# Editing a nanobody against ribonuclease P protein

Target, the ribonuclease P protein component from Acidobacteriota: MRPDPRLRKRSEFQLVYNRGMRVPGRFVVLFGLAHTGGACRLGITVSRKVGTAVVRNRARRRIRELFRRQPATSLFAGDVVVNARRACAGVRWSELEQDFTQCLARLVTKAARDASQSGC

Starting nanobody (VHH): QVQLQESGGGLVQPGGSLRLSCAASGRTSDIGLMSWFRQAPGKEREFVAVAFKIGGLTFYADSVQGRFTVSRDDAKNTVYLQMNSLKPEDTAVYYCAIRILLGRYTSRTYWGQGTQVTVSA

Structure prediction before any mutation:
Amino acid sequence: MRPDPRLRKRSEFQLVYNRGMRVPGRFVVLFGLAHTGGACRLGITVSRKVGTAVVRNRARRRIRELFRRQPATSLFAGDVVVNARRACAGVRWSELEQDFTQCLARLVTKAARDASQSGC
Amino acid sequence: QVQLQESGGGLVQPGGSLRLSCAASGRTSDIGLMSWFRQAPGKEREFVAVAFKIGGLTFYADSVQGRFTVSRDDAKNTVYLQMNSLKPEDTAVYYCAIRILLGRYTSRTYWGQGTQVTVSA
Repeated sequence: MRPDPRLRKRSEFQLVYNRGMRVPGRFVVLFGLAHTGGACRLGITVSRKVGTAVVRNRARRRIRELFRRQPATSLFAGDVVVNARRACAGVRWSELEQDFTQCLARLVTKAARDASQSGC
Repeated sequence: QVQLQESGGGLVQPGGSLRLSCAASGRTSDIGLMSWFRQAPGKEREFVAVAFKIGGLTFYADSVQGRFTVSRDDAKNTVYLQMNSLKPEDTAVYYCAIRILLGRYTSRTYWGQGTQVTVSA
């Protein structure tokens, strides 16, 4: 099993924030920066407002698991940063999964709208 | 390895309806989304509608919301676009596009050849 592709460098996160599309949900905010040849890569950020270090680490783990479990994660060809909102800390799995799924679909749709002019 | 064939285009009067179909053949396992785009003469290609496998979610361009309905039949690997209340500004070549999931982190988009829709009095 190969490790999941992840954003690791601060500069990679900054590029997604500066150049990417923003899709806010109830419990997460997704930022996506499309690229033509890459696998989907995941970055995770968790606001200090989410809670203690233990709570924030759990939120990161849950978001990573969403990414691993969703066969549709590769629908976005590019870098995705998921920011956990304060409300993420107490949310049930099913609600978090639904919110993430809707945000991912909106992100992909937004990319399709922006890329329609290139034809490639 | 994947082929898309659009059908159902044609000439229709304003206010009329058409139903487009796009059948995917070849190596078509795990189609994560199916979508429609259009390109009018002298204009850039624009997004029309998308149907996602996950959650059964659909999204539309503002210009067609309420008039067009996208749907998919996964058993036939086919996406449909029901177009009602057609207007002259809907005149365009309509293209089908699908995104096939090749792995957890990889996907590929395939495009059809297009079908002409003309709305004129």

The site is mostly helical. The nanobody's CDR2 and nearby framework lie along target residues T101 to Q117, all three CDRs meet at target L75, and CDR3 reaches the target loops around D4 and C40.

All structures and binding outcomes here are computed rather than measured. Numbering is sequential along each chain, not an antibody scheme. Edits are always to the nanobody, and "the baseline" is the best design so far.

## Candidate 1: I54->V, G55->F, T58->K

In CDR2, I54 touches target A72 and T101, while G55 and T58 have no steady partner. Of the two, the starting design and this candidate, the better predicted binder is the candidate, which becomes the baseline.

V54 keeps both contacts, F55 reaches target E97, Q98 and T101, and K58 stays unengaged. Covering more helix plausibly helps, though no edit is isolated.

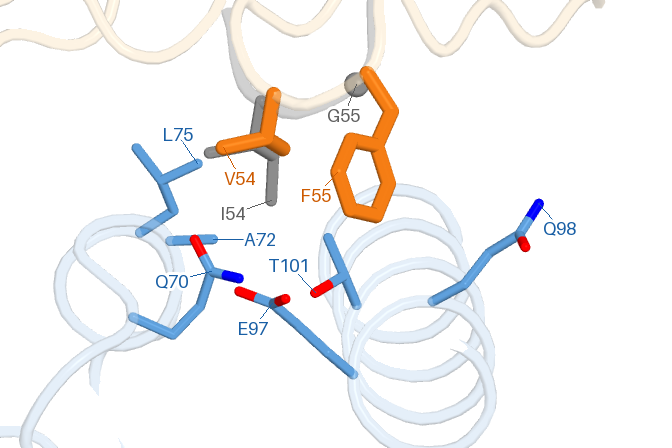
I54->V and G55->F near target A72, E97, Q98 and T101, with old side chains gray, new ones orange and target residues blue. Here and below, any dashes link polar atoms that lie close in one sampled model; the description keeps to bonds found in a majority of the models.

## Candidate 2: L57->H, R99->I, Y105->S

CDR2's L57 touches target T101 and Q102. In CDR3, R99 hydrogen-bonds to the backbone of target L75, and Y105 sits against target P5, A39, C40 and F67. Benchmarked against the baseline, this candidate ranks far lower for predicted binding.

No reliable pose emerges. Losing both the arginine's hydrogen bond and the tyrosine's ring may be responsible.

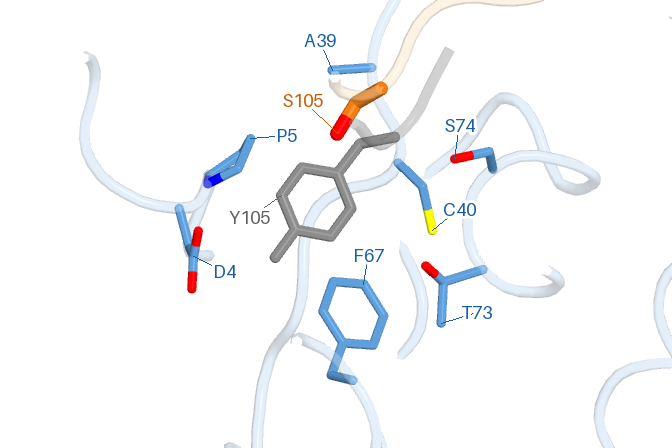
Y105->S, overlaid on the baseline's pose, near target P5, A39, C40 and F67.

## Candidate 3: L101->R, T106->R

In CDR3, L101 touches target P71, S74 and L75, and T106 touches target A39. What these edits do to predicted binding is strengthen it, so both carry forward.

The arginines keep those partners except target L75, and nanobody Y105 gains target R68 and T73. Two backbone hydrogen bonds to target S74 disappear and no new salt bridge forms, so the contacts don't clearly explain the gain.

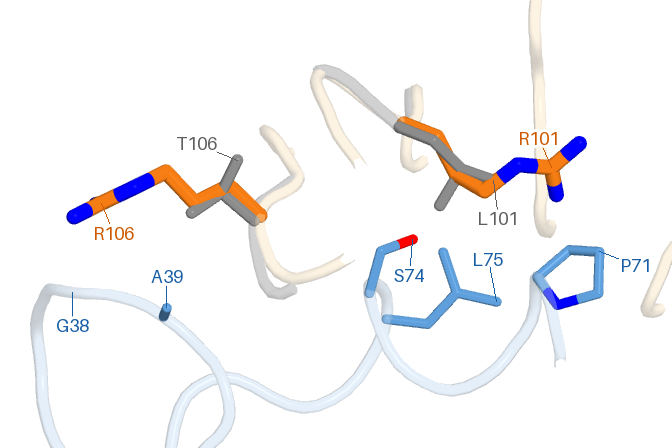
L101->R and T106->R beside target A39, P71, S74 and L75.

## Candidate 4: R101->W, R106->L

Nanobody R101 rests on target P71 and S74, and nanobody R106 on target A39. Between baseline and candidate, the better modelled binder is the baseline, by far.

The candidate can't be placed with confidence. These positions may be partly exposed, suiting flexible polar side chains over greasy ones.

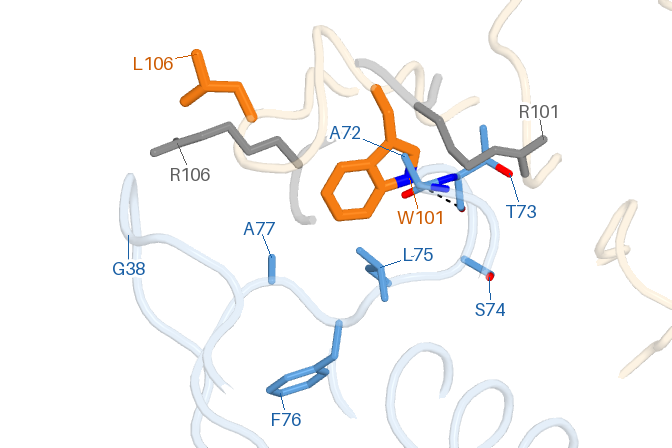
R101->W and R106->L near target G38, S74 and L75.

## Candidate 5: F59->V, R99->L, R104->W

CDR2's F59 lies across target A105, R106 and T109. CDR3's R99 and R104 hydrogen-bond to the target backbone at L75 and R68, respectively. Set against the baseline, the candidate ranks much lower for computed binding.

Its pose is uncertain. Valine covers less helix and leucine's side chain can't hydrogen-bond, and either could matter.

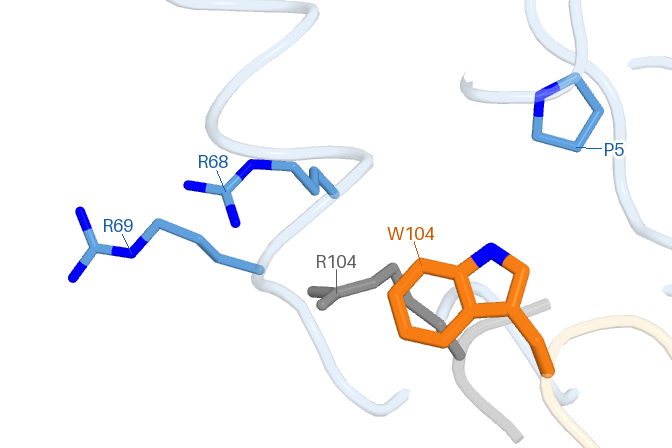
R104->W, overlaid on the baseline's pose, near target P5, R68 and R69.

## Candidate 6: F52->I, F59->Y, G103->D, R106->N

In CDR2, F52 bridges target L75, A105 and V108, and F59 covers target A105, R106 and T109. In CDR3, G103 grazes target S74 and R106 meets target A39. The predicted effect on binding is to weaken it greatly.

There is no dependable pose to inspect, but removing F52's ring from between two target helices is one possible cause.

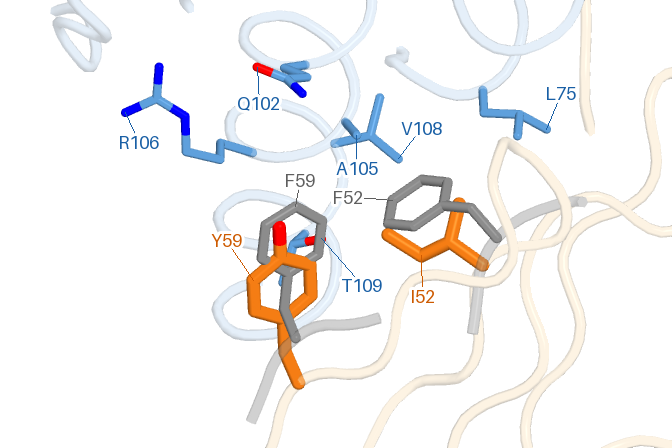
F52->I and F59->Y against target L75, A105, V108 and T109.

## Candidate 7: L33->A, V54->I, R104->P, S107->G

CDR1's L33 touches target L75, and CDR2's V54 touches target A72 and T101. CDR3's R104 and S107 hydrogen-bond to the target backbone at R68 and S74. Of the two designs, the baseline is expected to bind far better.

A33 still reaches target L75, and I54 touches target P71 and T101. Both hydrogen bonds go, however, and CDR3 loses target A39. A displaced loop could explain the drop, even though nanobody R99 gains a bond to target S74.

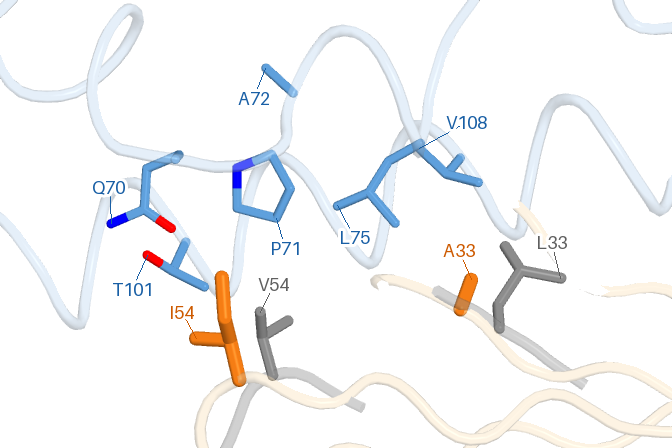
V54->I and L33->A near target P71, A72, L75 and T101.

## Candidate 8: F52->D, R104->P, R106->Y

Nanobody F52 contacts target L75, A105 and V108, while CDR3's R104 and R106 meet target R68 and A39. Compared with the baseline, this candidate places far lower for predicted binding.

No convincing complex results. Burying aspartate's charge in a hydrophobic patch is probably costly, and proline may distort CDR3.

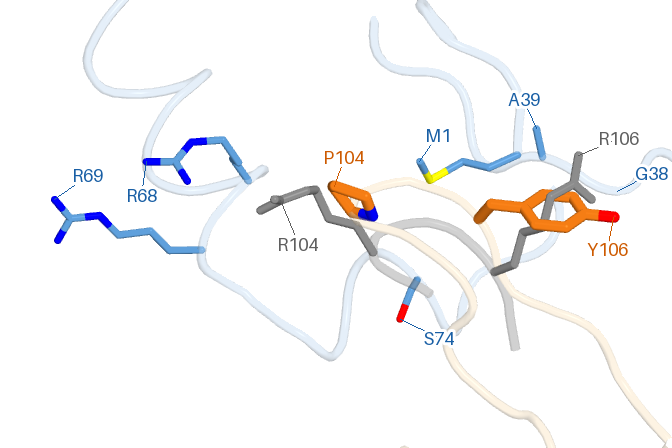
R104->P and R106->Y near target G38, A39 and R68.

## Candidate 9: F52->V, F55->V

Both rings belong to CDR2: F52 sits on target L75, A105 and V108, and F55 on target E97, Q98 and T101. What the pair of edits does to modelled binding is weaken it sharply.

The valines only brush the target, and nanobody F47, V54 and L57 lose helix contacts too. Valine seems too short to fill the space at one or both positions.

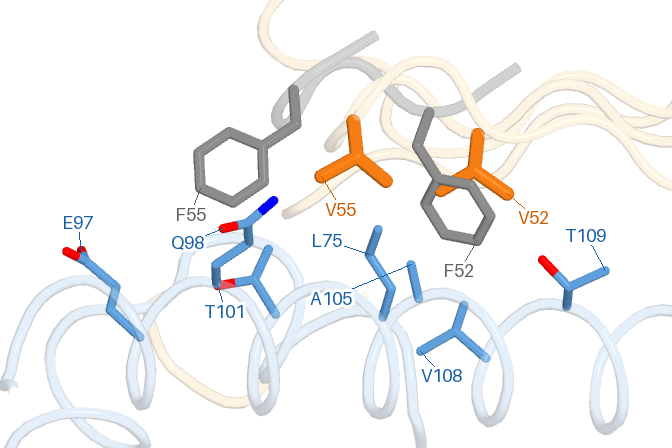
F52->V and F55->V facing target L75, Q98, T101 and A105.

## Candidate 10: F52->L, F59->W, G103->L, Y105->M

CDR2's F52 and F59 flank target A105, and CDR3's G103 skims target S74. Nanobody Y105 hydrogen-bonds to target D4 and C40 amid neighbours including P5 and F67. The better predicted binder of the two is the baseline, by a wide margin.

The pose is unresolved. Reshaping three aromatic contacts at once may spoil the fit, even with hydrophobic replacements.

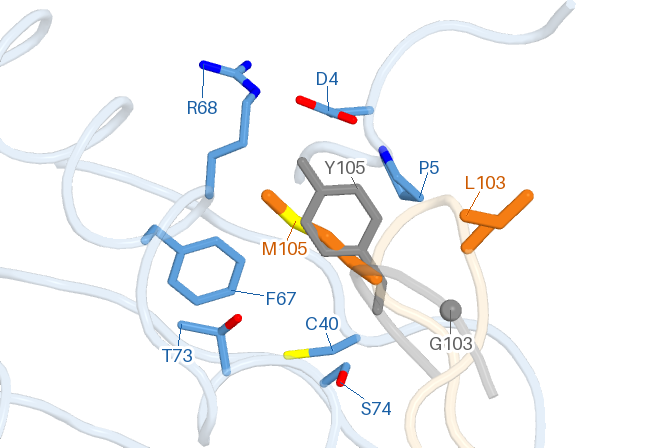
Y105->M and G103->L near target D4, P5, F67 and S74.

## Candidate 11: F55->L, L57->A

In CDR2, F55 covers target E97, Q98 and T101, and L57 touches target Q102. Benchmarked against the baseline, the candidate falls far behind in computed binding.

It has no trustworthy pose. Shrinking both side chains may leave too little contact with the helix, but their shares can't be separated here.

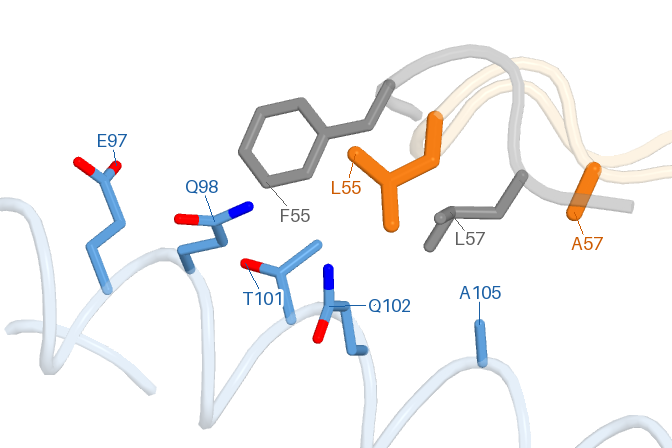
F55->L and L57->A along target Q98, T101 and Q102.

## Candidate 12: V50->P, F55->K, L57->I, F59->Y

These CDR2 residues line one target helix: V50 and F59 share target T109, F55 lies by target Q98, and L57 meets target Q102. Together, the edits are predicted to weaken binding severely.

The model finds no firm placement. Proline could disrupt the strand supporting CDR2, although any of the edits may contribute.

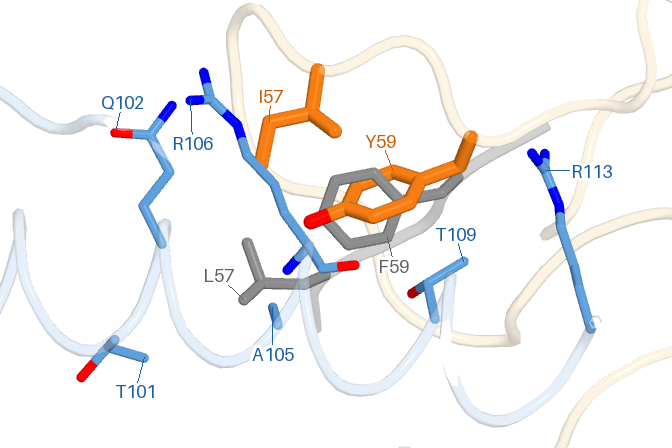
F59->Y and L57->I beside target Q102, A105, R106 and T109.

## Candidate 13: L57->H, R99->Y, R104->H, R106->E

Nanobody L57 touches target Q102, and the CDR3 arginines, in order, touch target L75, R68 and A39. Of baseline and candidate, the baseline is by far the better computed binder.

Without a credible pose the cause is unclear, but losing the arginines' hydrogen bonds to the target backbone is plausible.

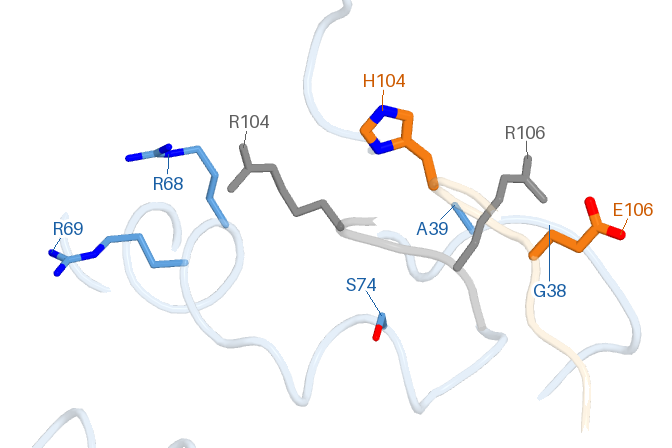
R104->H and R106->E, overlaid on the baseline's pose, near target A39 and R68.

## Candidate 14: F55->L, I100->V, L102->I, G103->E

CDR2's F55 contacts target E97, Q98 and T101. In CDR3, I100 and L102 lack steady partners, and G103 grazes target S74. Against the baseline, this candidate ranks higher for predicted binding, and all four edits carry forward.

L55 keeps only target T101, and the edited CDR3 residues gain no contacts. Unedited nanobody S107 adds hydrogen bonds and packing with target S74, suggesting a better-seated loop. Since F55->L is tolerated here, L57->A looks the likelier problem in candidate 11.

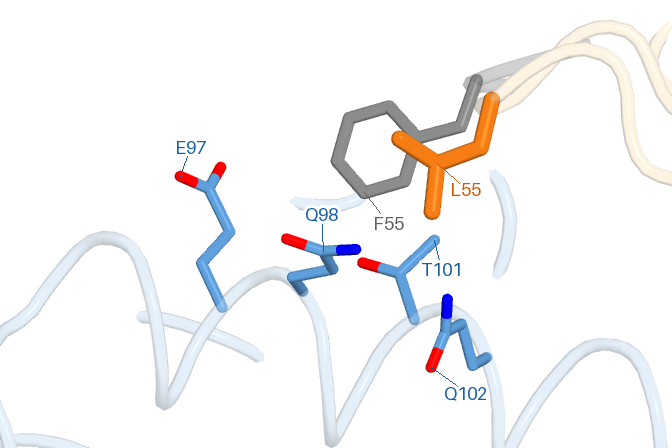
F55->L beside target E97, Q98, T101 and Q102.

## Candidate 15: L55->M, Y105->E

Nanobody L55 touches target T101. CDR3's Y105 hydrogen-bonds to target D4 and C40 and nestles against target P5, F67 and R68. What these edits do to expected binding is weaken it greatly.

M55 adds target Q98, but E105 makes only glancing contacts. The likely cost is losing the ring while bringing a negative charge near target D4.

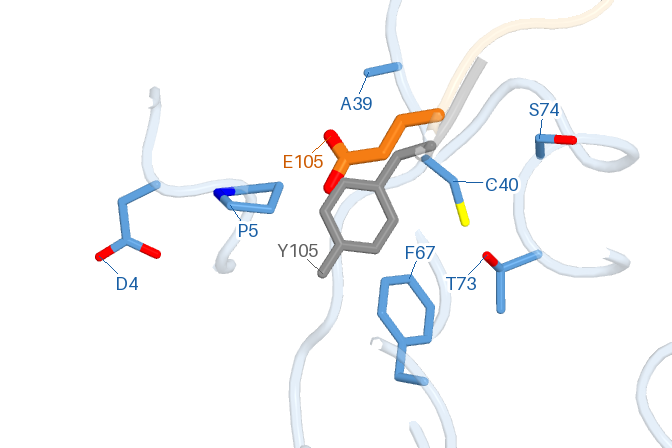
Y105->E near target D4, P5, C40 and F67.

## Candidate 16: G32->A, R101->K

CDR1's G32 just brushes target L75, and CDR3's R101 rests on target P71 and S74. Of the two designs, the much better predicted binder is the baseline.

A32 now contacts target L75, but K101 loses target P71 and nanobody S107 loosens its hold on target S74. Either small edit might unseat CDR3.

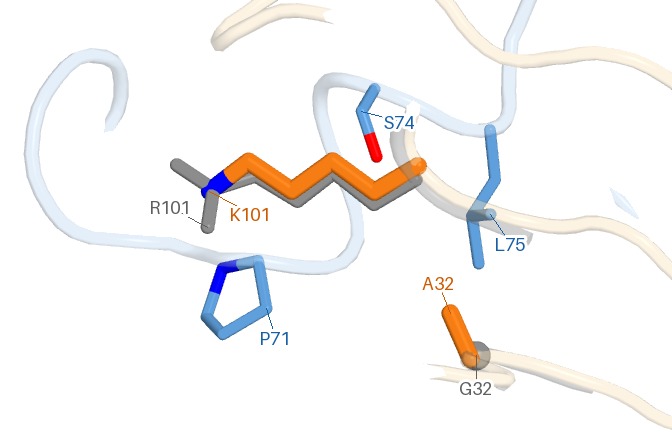
R101->K and G32->A around target P71, S74 and L75.

## The best design and what this target wants

Candidate 14 is best overall, with a confidently modelled interface and far better predicted binding than the start. Its net edits are I54->V, G55->L, T58->K, I100->V, L101->R, L102->I, G103->E and T106->R.

Final sequence: QVQLQESGGGLVQPGGSLRLSCAASGRTSDIGLMSWFRQAPGKEREFVAVAFKVLGLKFYADSVQGRFTVSRDDAKNTVYLQMNSLKPEDTAVYYCAIRVRIERYRSRTYWGQGTQVTVSA

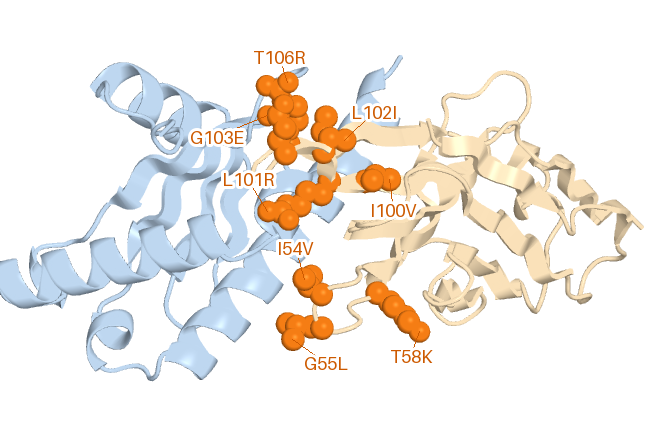
The whole final complex, with the target pale blue, the nanobody pale orange and side chains that differ from the start as orange spheres.

The predictions favor a hydrophobic nanobody face along the target helix from T101 to R113: phenylalanines at 47, 52 and 59, leucine at 57, and leucine or phenylalanine at 55. Nanobody L33, F52 and R99 close around target L75.

In CDR3, they favor R99, R104 and S107 for hydrogen bonds to the target backbone, arginines at 101 and 106, and tyrosine at 105, which both packs and hydrogen-bonds to target D4.

They argue against replacing nanobody F52, L57, F59, R99, R104 or Y105, and against making 101 and 106 both bulky and hydrophobic. Every candidate combines several edits, so these preferences for individual positions remain inferences.